The target is a bacterial DUF4325 domain-containing protein.

Target sequence: MSKIDISKDFSEYPAGRYRVDGEYSGEVFREDLLVPNLLKSDVVEIVFDGSMGYGSSFLEEAFGGLVRLGKFTKEILHQKLSLKYKEDPYLIEEVWHYIDSAKVQA

Starting nanobody, numbered sequentially along its chain: EVQLVESGGGLVQPGGSLTLSCAASGSSISNYLMAWYRQAPGKKRELVAGITPRGKPFYMDSVKGRFTISRDNAKNSVYLQMNSLRAEDTAVYYCTADNYSEAYGPGIDYWGQGTLVTVSS

The predicted pose of the binder on its target:
């Protein structure tokens, strides 16, 4: 089992969608941290607490992008992801919404 | 849909001050995460500061203590007060708006066209 603590392992201020938007964007998080951990571990725990909060573009790119780019299926992600956010459980619902509603890009 | 227009950029001496403004239209910014990014010539774009819908600011270490972000939801505007400016602060500054995770947003962020700040003696 792997654990990603976003505030400690990535940024207290994750923001932006694409790599060109900055070092702490959703694309950077997905490609440089999230995907490698998902490939090496059966379960990846993601802790959202400790950061200032999350914009929807960050969340959709990081998590919806897993499905949209064809890297994982939503079924596999429900088995592999454990999402934790004590301060705002509605964010967890938003993340699953992006995963579950994403369509694979042709 | 939100349209963002930055203003207040210009030429300033090292140690000087500028106030940047970001006027929003199309929708209220009261539920948006607002932020300022900058991009210097030949450099990657970087986050500078942001402010949550409830008014909690945050700053990158390079500007902490020198810059202050604020929002005025009644005027649908965000501001960046820049003090003690340095040559390395020279950049085009962009205002952004993103839905904050209190409700399912469309996953789209909005960007202004930018305003140039030049810090030069």
């Amino acid at each position: 089992m792997s654990k990603i603590d976003i505030s400690k392992d990535f940024s207290e201020y994750p923001a932006g969608r694409y790599r060109v938007d900055g070092e702490y964007s959703g694309e950077v998080f997905r490609e440089d941290l999230l995907v490698p951990n998902l490939l090496k571990s059966d379960v990846v725990e993601i802790v959202f607490d400790g950061s200032m909060g999350y914009g929807s573009s960050f969340l959709e790119e990081a998590f919806g992008g897993l499905v949209r780019l064809g890297k994982f299926t939503k079924e596999i992600l429900h088995q592999k992801l454990s999402l934790k956010y004590k301060e705002d459980p509605y964010l967890i619902e938003e993340v699953w919404h992006y995963i579950d509603s994403a369509k694979v890009q042709a | 849909e939100v349209q963002l227009v930055e203003s207040g950029g210009g030429l300033v001496q090292p140690g000087g001050s500028l106030t940047l403004s970001c006027a929003a239209s199309g929708s209220s910014i009261s539920n948006y995460l607002m932020a300022w990014y900058r991009q210097a010539p030949g450099k990657k774009r970087e986050l500078v500061a942001g402010i949550t819908p409830r008014g909690k600011p945050f700053y990158m270490d390079s500007v902490k203590g020198r810059f202050t972000i604020s929002r005025d939801n009644a005027k649908n505007s965000v501001y960046l007060q820049m003090n003690s400016l340095r040559a390395e602060d020279t950049a085009v500054y962009y205002c952004t708006a993103d839905n904050y995770s209190e409700a399912y947003g469309p996953g789209i962020d909005y960007w202004g066209q930018g305003t140039l700040v030049t810090v030069s003696s």

All structures and outcomes described here are computed predictions that have not been verified by measurement.

## Step 1: G105I + D109N

With G105I + D109N installed in CDR3, the nanobody was predicted to be a far inferior binder. The backbone of binder G105 had hydrogen-bonded to target Y98, while binder D109 had rested against target S57, near the like charge of target D21. The variant could not be placed reliably on the target, so any relief of that repulsion was apparently outweighed. The starting design remained the running best.

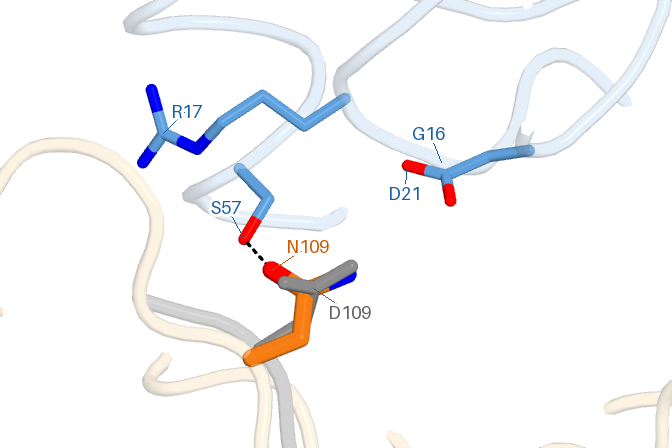
D109N is shown near target G16, R17, D21 and S57, with the old side chain gray, the new one orange and target residues blue. Only one of the repeated predictions is pictured each time, with dashes for its possible hydrogen bonds; some don't hold up in repeat predictions, and the text doesn't count them.

## Step 2: Y59P + D98E

As modelled, Y59P + D98E was a large loss for binding. Y59 in CDR2 had only grazed target Y13. D98 in CDR3, however, had lain against target G55 and S57, hydrogen-bonding to the backbone of S56 and S57 and to the S57 side chain. No dependable pose emerged for the variant. The extra methylene of glutamate may have misplaced the carboxylate, although proline could also have distorted CDR2.

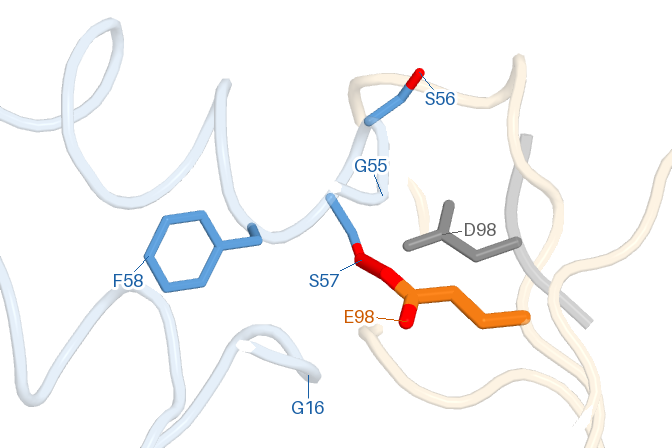
D98E is shown beside target G55, S56, S57 and F58.

## Step 3: F58D + D98G

Much weaker binding was computed for F58D + D98G. Binder F58, in CDR2, had packed against target Y13 and M52, partners that suit an aromatic ring better than a carboxylate. Glycine at binder position 98 also removed the side chain that had bonded to the target serines. Either change could explain why the complex had no well-defined arrangement.

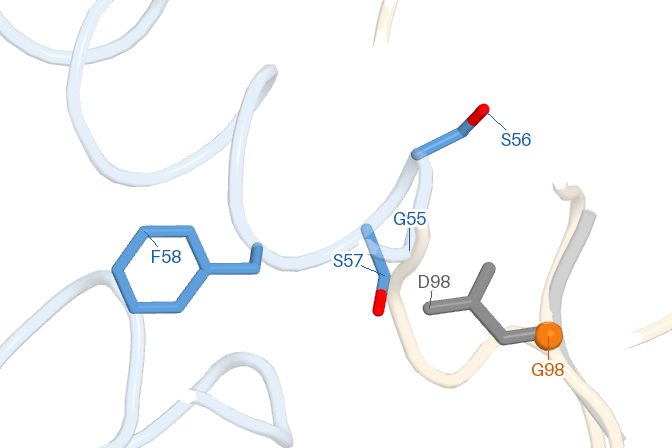
D98G is shown near target G55, S56 and S57, with the variant laid onto the earlier pose.

## Step 4: N99D + G107T

After N99D + G107T, the modelled interface was plausibly much less stable. Both CDR3 residues had made backbone hydrogen bonds, N99 to target S56 and G107 to target R17. The variant's position was too uncertain to assign contacts. A branched threonine may have crowded this close approach, or the added negative charge may have suited the acidic surface poorly.

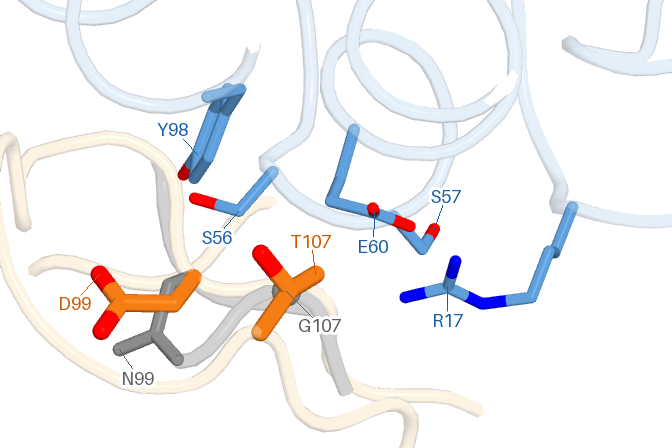
N99D + G107T is shown with target R17, S56, S57, E60 and Y98.

## Step 5: N99G + A103S

The predicted effect of N99G + A103S on affinity was beneficial. Binder G99 kept the backbone-to-backbone hydrogen bond with target S56 and added a second bond to that residue. Position 103, also in CDR3, made no steady contact as either alanine or serine. Glycine may have let the loop settle against S56, but its contribution was not isolated. Both mutations entered the running best.

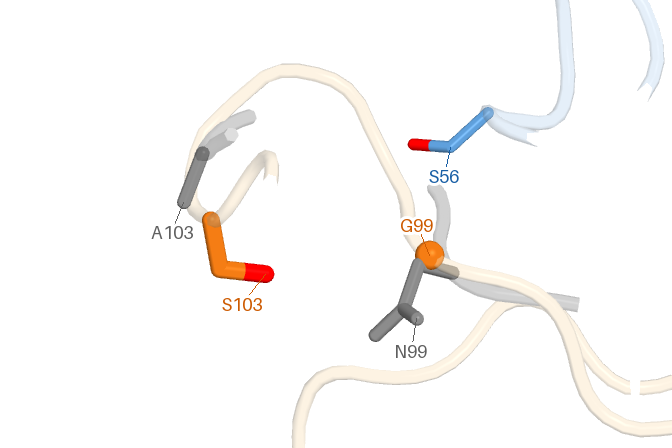
N99G + A103S is shown with target S56.

## Step 6: Y100L + G107D

Modelling Y100L + G107D suggested much poorer binding. In the running best, CDR3 residue Y100 brushed target G53, Y54 and S56, and binder G107 still bonded to target R17. No trustworthy pose was found after mutation. An aspartate at 107 may have been repelled by nearby target E60, though the loss of the tyrosine could also have mattered.

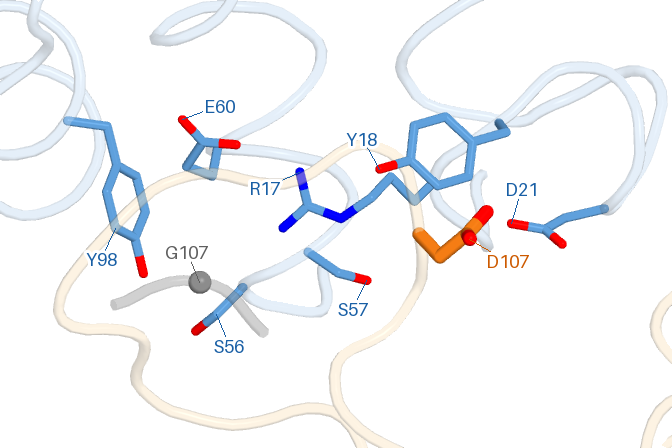
G107D is shown near target R17, D21, E60 and Y98, with the variant laid onto the earlier pose.

## Step 7: Y100H + P106W

With Y100H + P106W in CDR3, the design was expected to be a far inferior binder. Binder H100 made a backbone hydrogen bond to target S56. Binder W106 packed against target H97 and Y98, whereas proline had only skimmed E60 and Y98. However, binder Y104 lost its packing against target E94 and H97, and binder D109 lost a hydrogen bond to target S57. The bulky indole may have gained its contacts by displacing others.

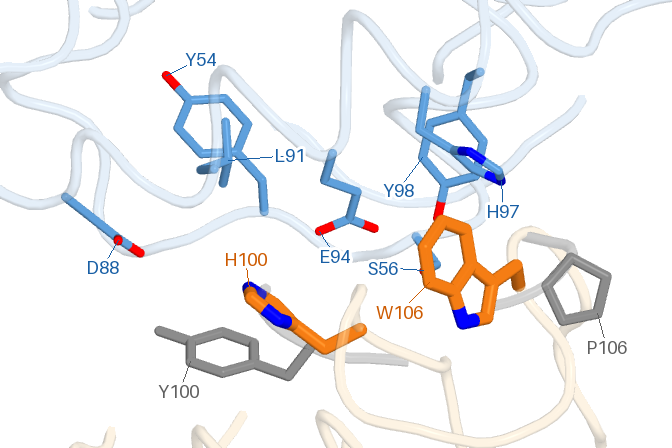
Y100H + P106W is shown with target Y54, S56, E94, H97 and Y98.

## Step 8: G107S + D109K

By prediction, G107S + D109K was a heavy loss for binding. In the running best, binder D109 formed a salt bridge with target R17, the residue also held by the backbone of binder G107. Lysine would replace that attraction with repulsion. This is only a possible cause, since serine changed the loop too and the variant had no reliable placement.

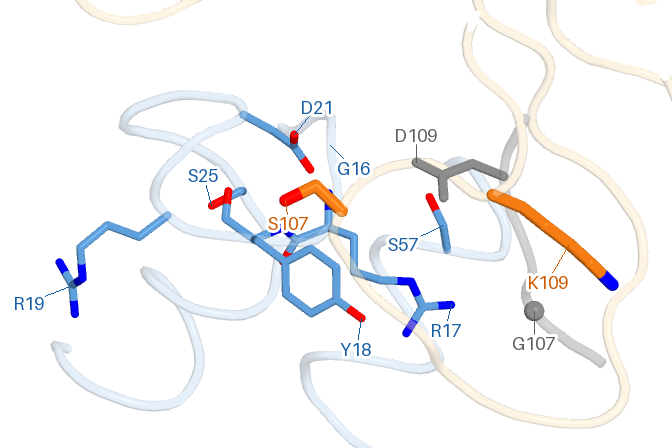
G107S + D109K is shown near target R17, D21 and S57, with the variant laid onto the earlier pose.

## Step 9: Y100K + I108V

The computation for Y100K + I108V gave far weaker binding. Binder K100 only grazed target S56 and E94, and V108 in CDR3 touched target R17 as lightly as isoleucine had. Binder G99 lost its backbone-to-backbone bond with target S56, and binder D109 its bond to target S57. The tyrosine may therefore have helped shape the loop despite making little contact itself.

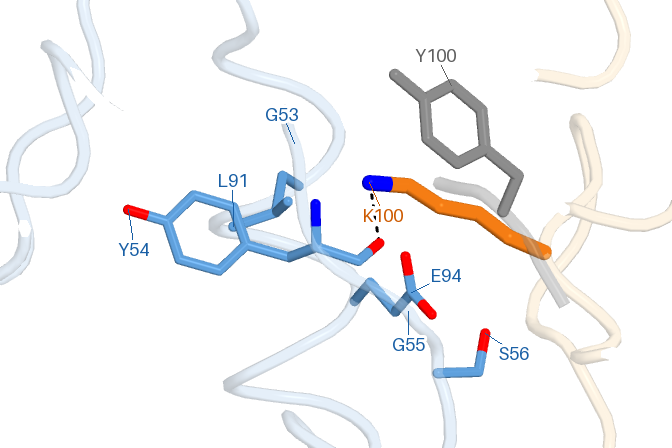
Y100K is shown with target G53, Y54, S56 and E94.

## Step 10: E102S + Y104N

The predicted interface after E102S + Y104N was plausibly more stable. In CDR3, E102 had lacked a steady partner, whereas S102 made a backbone hydrogen bond to target E94. Binder N104 gave up tyrosine's packing against target E94 and H97 and merely brushed H97, while binder F58 gained packing against target Y13. Removing a negative charge near the acidic helix may have helped, as may the smaller residue at 104. Both mutations were carried forward.

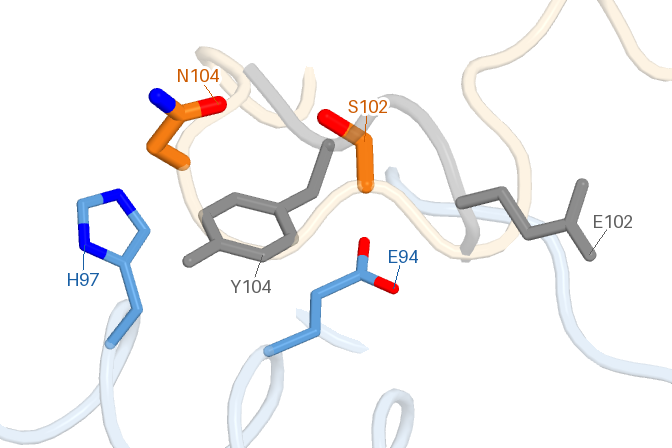
E102S + Y104N is shown near target E94 and H97, with the old binder laid onto the new pose.

## Step 11: S102K + S103N

Essentially no effect on affinity was expected from S102K + S103N. Binder K102 exchanged the backbone bond to target E94 for packing against target Y90, and N103, like the serine before it, made only glancing contacts. The gain and loss seem to have balanced, and the running best was kept.

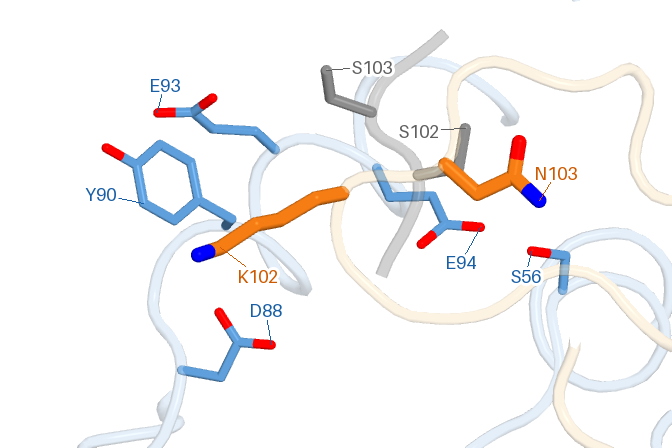
S102K + S103N is shown with target S56, Y90, E93 and E94.

## Step 12: I108K + D109S

Modelling I108K + D109S suggested roughly unchanged binding. Binder position 108 still only grazed target R17. Binder S109 lost the salt bridge to R17 and most contact with target S57, but it also escaped the like charge of target D21. Meanwhile, binder L33 and F58 gained packing against target G53. The aspartate thus appeared replaceable in this setting, though neither mutation was retained.

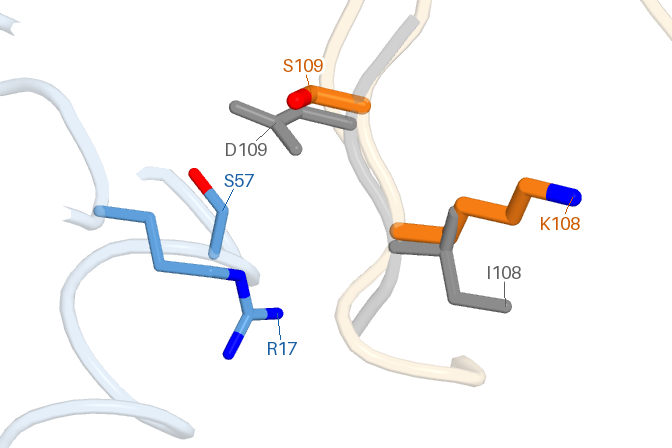
I108K + D109S is shown with target R17 and S57.

## Step 13: Y100N + S102H

With Y100N + S102H installed, a far inferior binder was predicted. Binder N100 made a backbone hydrogen bond to target S56, and H102 bonded to target D88 while keeping the backbone bond to E94. Elsewhere, binder G99 lost its bond to the backbone of target S56, binder S101 its bond to target D88, and binder D109 its bond to target S57. The new contacts apparently came at the expense of the loop's existing fit.

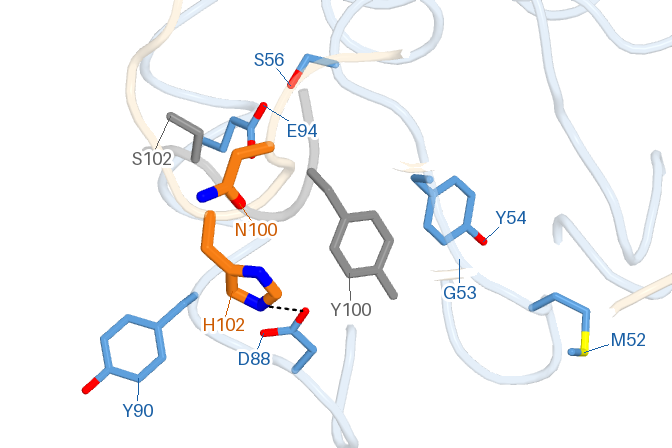
Y100N + S102H is shown with target Y54, S56, D88 and E94.

## Step 14: S102E + S103A

As computed, S102E + S103A, which restored both starting residues, was a large loss for binding. Binder E102 lacked the backbone bond to target E94, and A103 had no steady contact. The bonds from binder S101 to target D88 and from binder D109 to target S57 also disappeared. Repulsion between the glutamate and the acidic patch around target E94 would fit both this result and step 10.

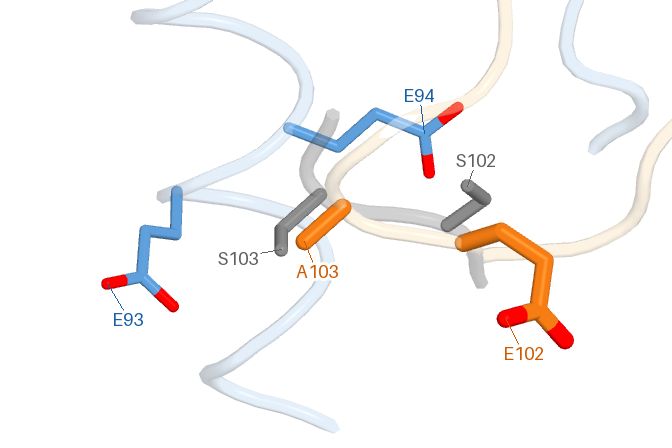
S102E + S103A is shown with target E93 and E94.

## Step 15: G107H + D109Y

Far weaker binding was computed for G107H + D109Y. Binder H107 kept the backbone bond to target R17 and packed against target E60 and Y98. Binder Y109 lay against target G16 and S57 but could not form the salt bridge. Although packing increased elsewhere too, binder S101 and S102 lost their bonds to target D88 and E94, respectively. The two rings may have pushed that part of the loop out of place.

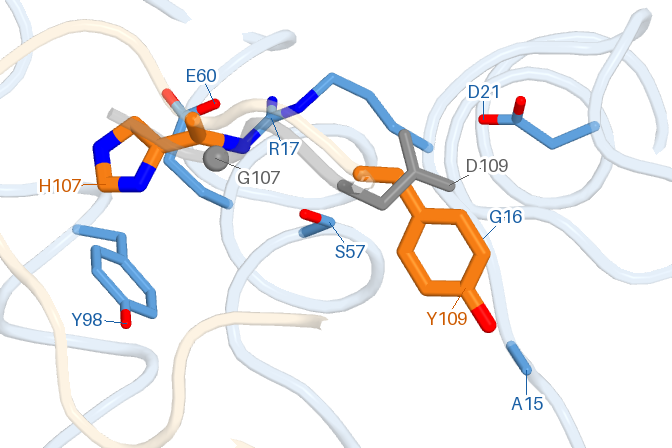
G107H + D109Y is shown near target G16, R17, S57, E60 and Y98, with the old binder laid onto the new pose.

## Step 16: D98E + D109S

After D98E + D109S, the computed interface was plausibly far less stable. Both binder aspartates had hydrogen-bonded to target S57, and without them no clear pose emerged. Because D109S had been tolerated alongside I108K in step 12, D98E was the likelier cause. As in step 2, keeping the charge while lengthening the side chain seemed insufficient.

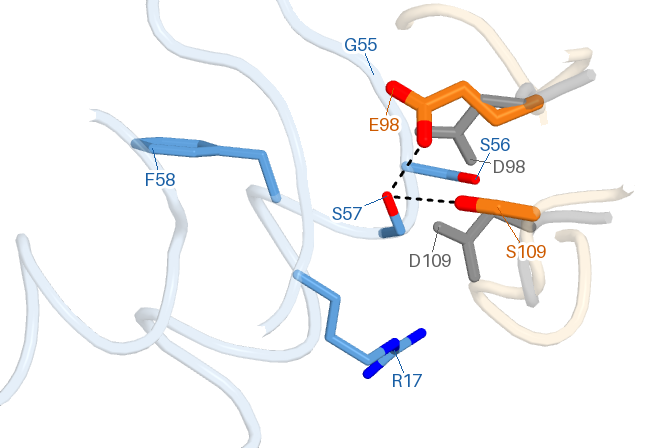
D98E + D109S is shown with target R17, G55, S56 and S57.

## Step 17: G99H + S103N

The predicted effect of G99H + S103N on affinity was detrimental. Binder H99 preserved glycine's backbone bonds to target S56, and N103 lightly touched target E94. Binder S101 even gained a backbone bond to target Y54 and packing against Y54 and L91. These contacts did not explain the decline.

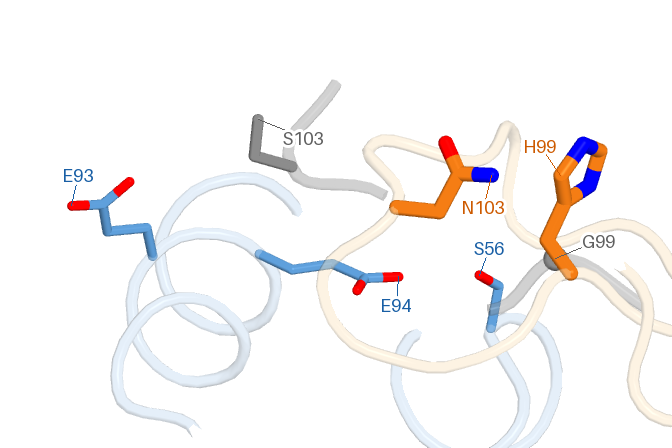
G99H + S103N is shown with target S56, E93 and E94.

## Step 18: S103A + G107A

Modelling S103A + G107A suggested better binding. Binder A107 retained the backbone bond to target R17 and added packing against target E60 and Y98, while position 103 remained marginal. Binder Y37 and F58 gained packing against target A15 and G53, respectively, although binder D109 lost its bond to target S57. A methyl group at 107 plausibly filled a small space without crowding the loop, but it was not tested alone. Both mutations joined the running best.

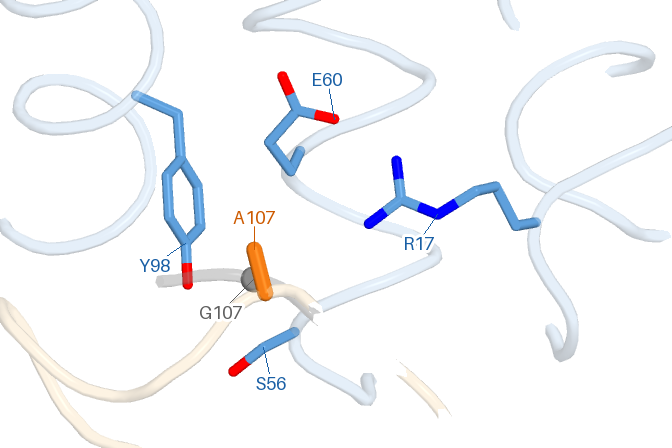
G107A is shown with target R17, S56, E60 and Y98.

## Step 19: L33Q + A103Q

With L33Q + A103Q installed, the nanobody was predicted to bind far less well. L33 in CDR1 had packed against target G53, whereas glutamine only skimmed G53, Y54 and G55. Binder Q103 found no steady partner. The packing just gained by binder Y37 and F58 vanished, as did the bond from binder D98 to the backbone of target S56. A polar residue at 33 may have loosened this region.

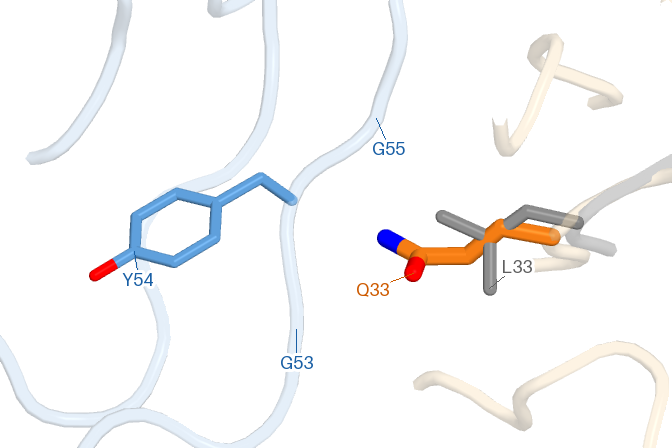
L33Q is shown with target G53, Y54 and G55.

## The resulting design

The best design overall came from step 18 and was predicted to bind far better than the start. It carried N99G + E102S + Y104N + G107A, with position 103 returned to alanine.

Final sequence: EVQLVESGGGLVQPGGSLTLSCAASGSSISNYLMAWYRQAPGKKRELVAGITPRGKPFYMDSVKGRFTISRDNAKNSVYLQMNSLRAEDTAVYYCTADGYSSANGPAIDYWGQGTLVTVSS

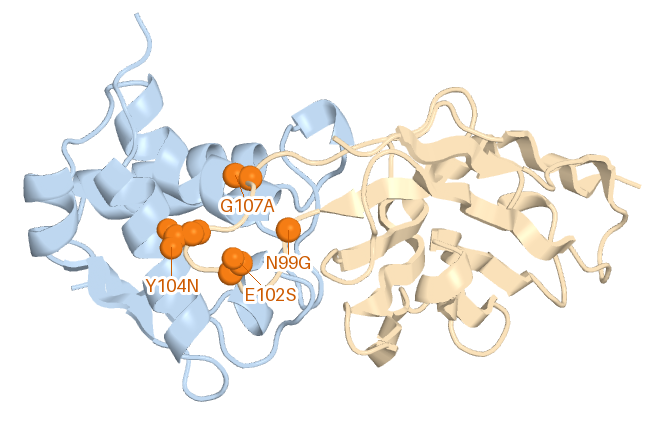
The final complex is shown with the target pale blue, the binder pale orange and side chains that differ from the start as orange spheres.

## What this target wants

The predictions favored an aspartate at binder position 98, hydrogen-bonded to target S56 and S57, with glycine beside it at 99. They also favored small residues further along CDR3: serine at 101 to reach target D88, serine at 102 near the acidic helix, and alanine at 107 against target R17, E60 and Y98. Lysine was tolerated at 102, and position 104 did not need an aromatic ring.

Outside that loop, nonpolar binder L33, L47 and F58 covered target Y13, A15, M52 and G53. Binder Y37 bonded to the backbone of target G16, while binder R45 and W111 met target D21 through a salt bridge and packing.

The predictions disfavored every pair that replaced binder D98 or Y100, along with pairs that put glutamate at 102, a polar residue at 33 or 58, or a residue larger than alanine at 107. Since mutations always came in pairs, these assignments remain inferences. Added contacts were generally not favored when they cost CDR3 its existing bonds to target S56 or D88.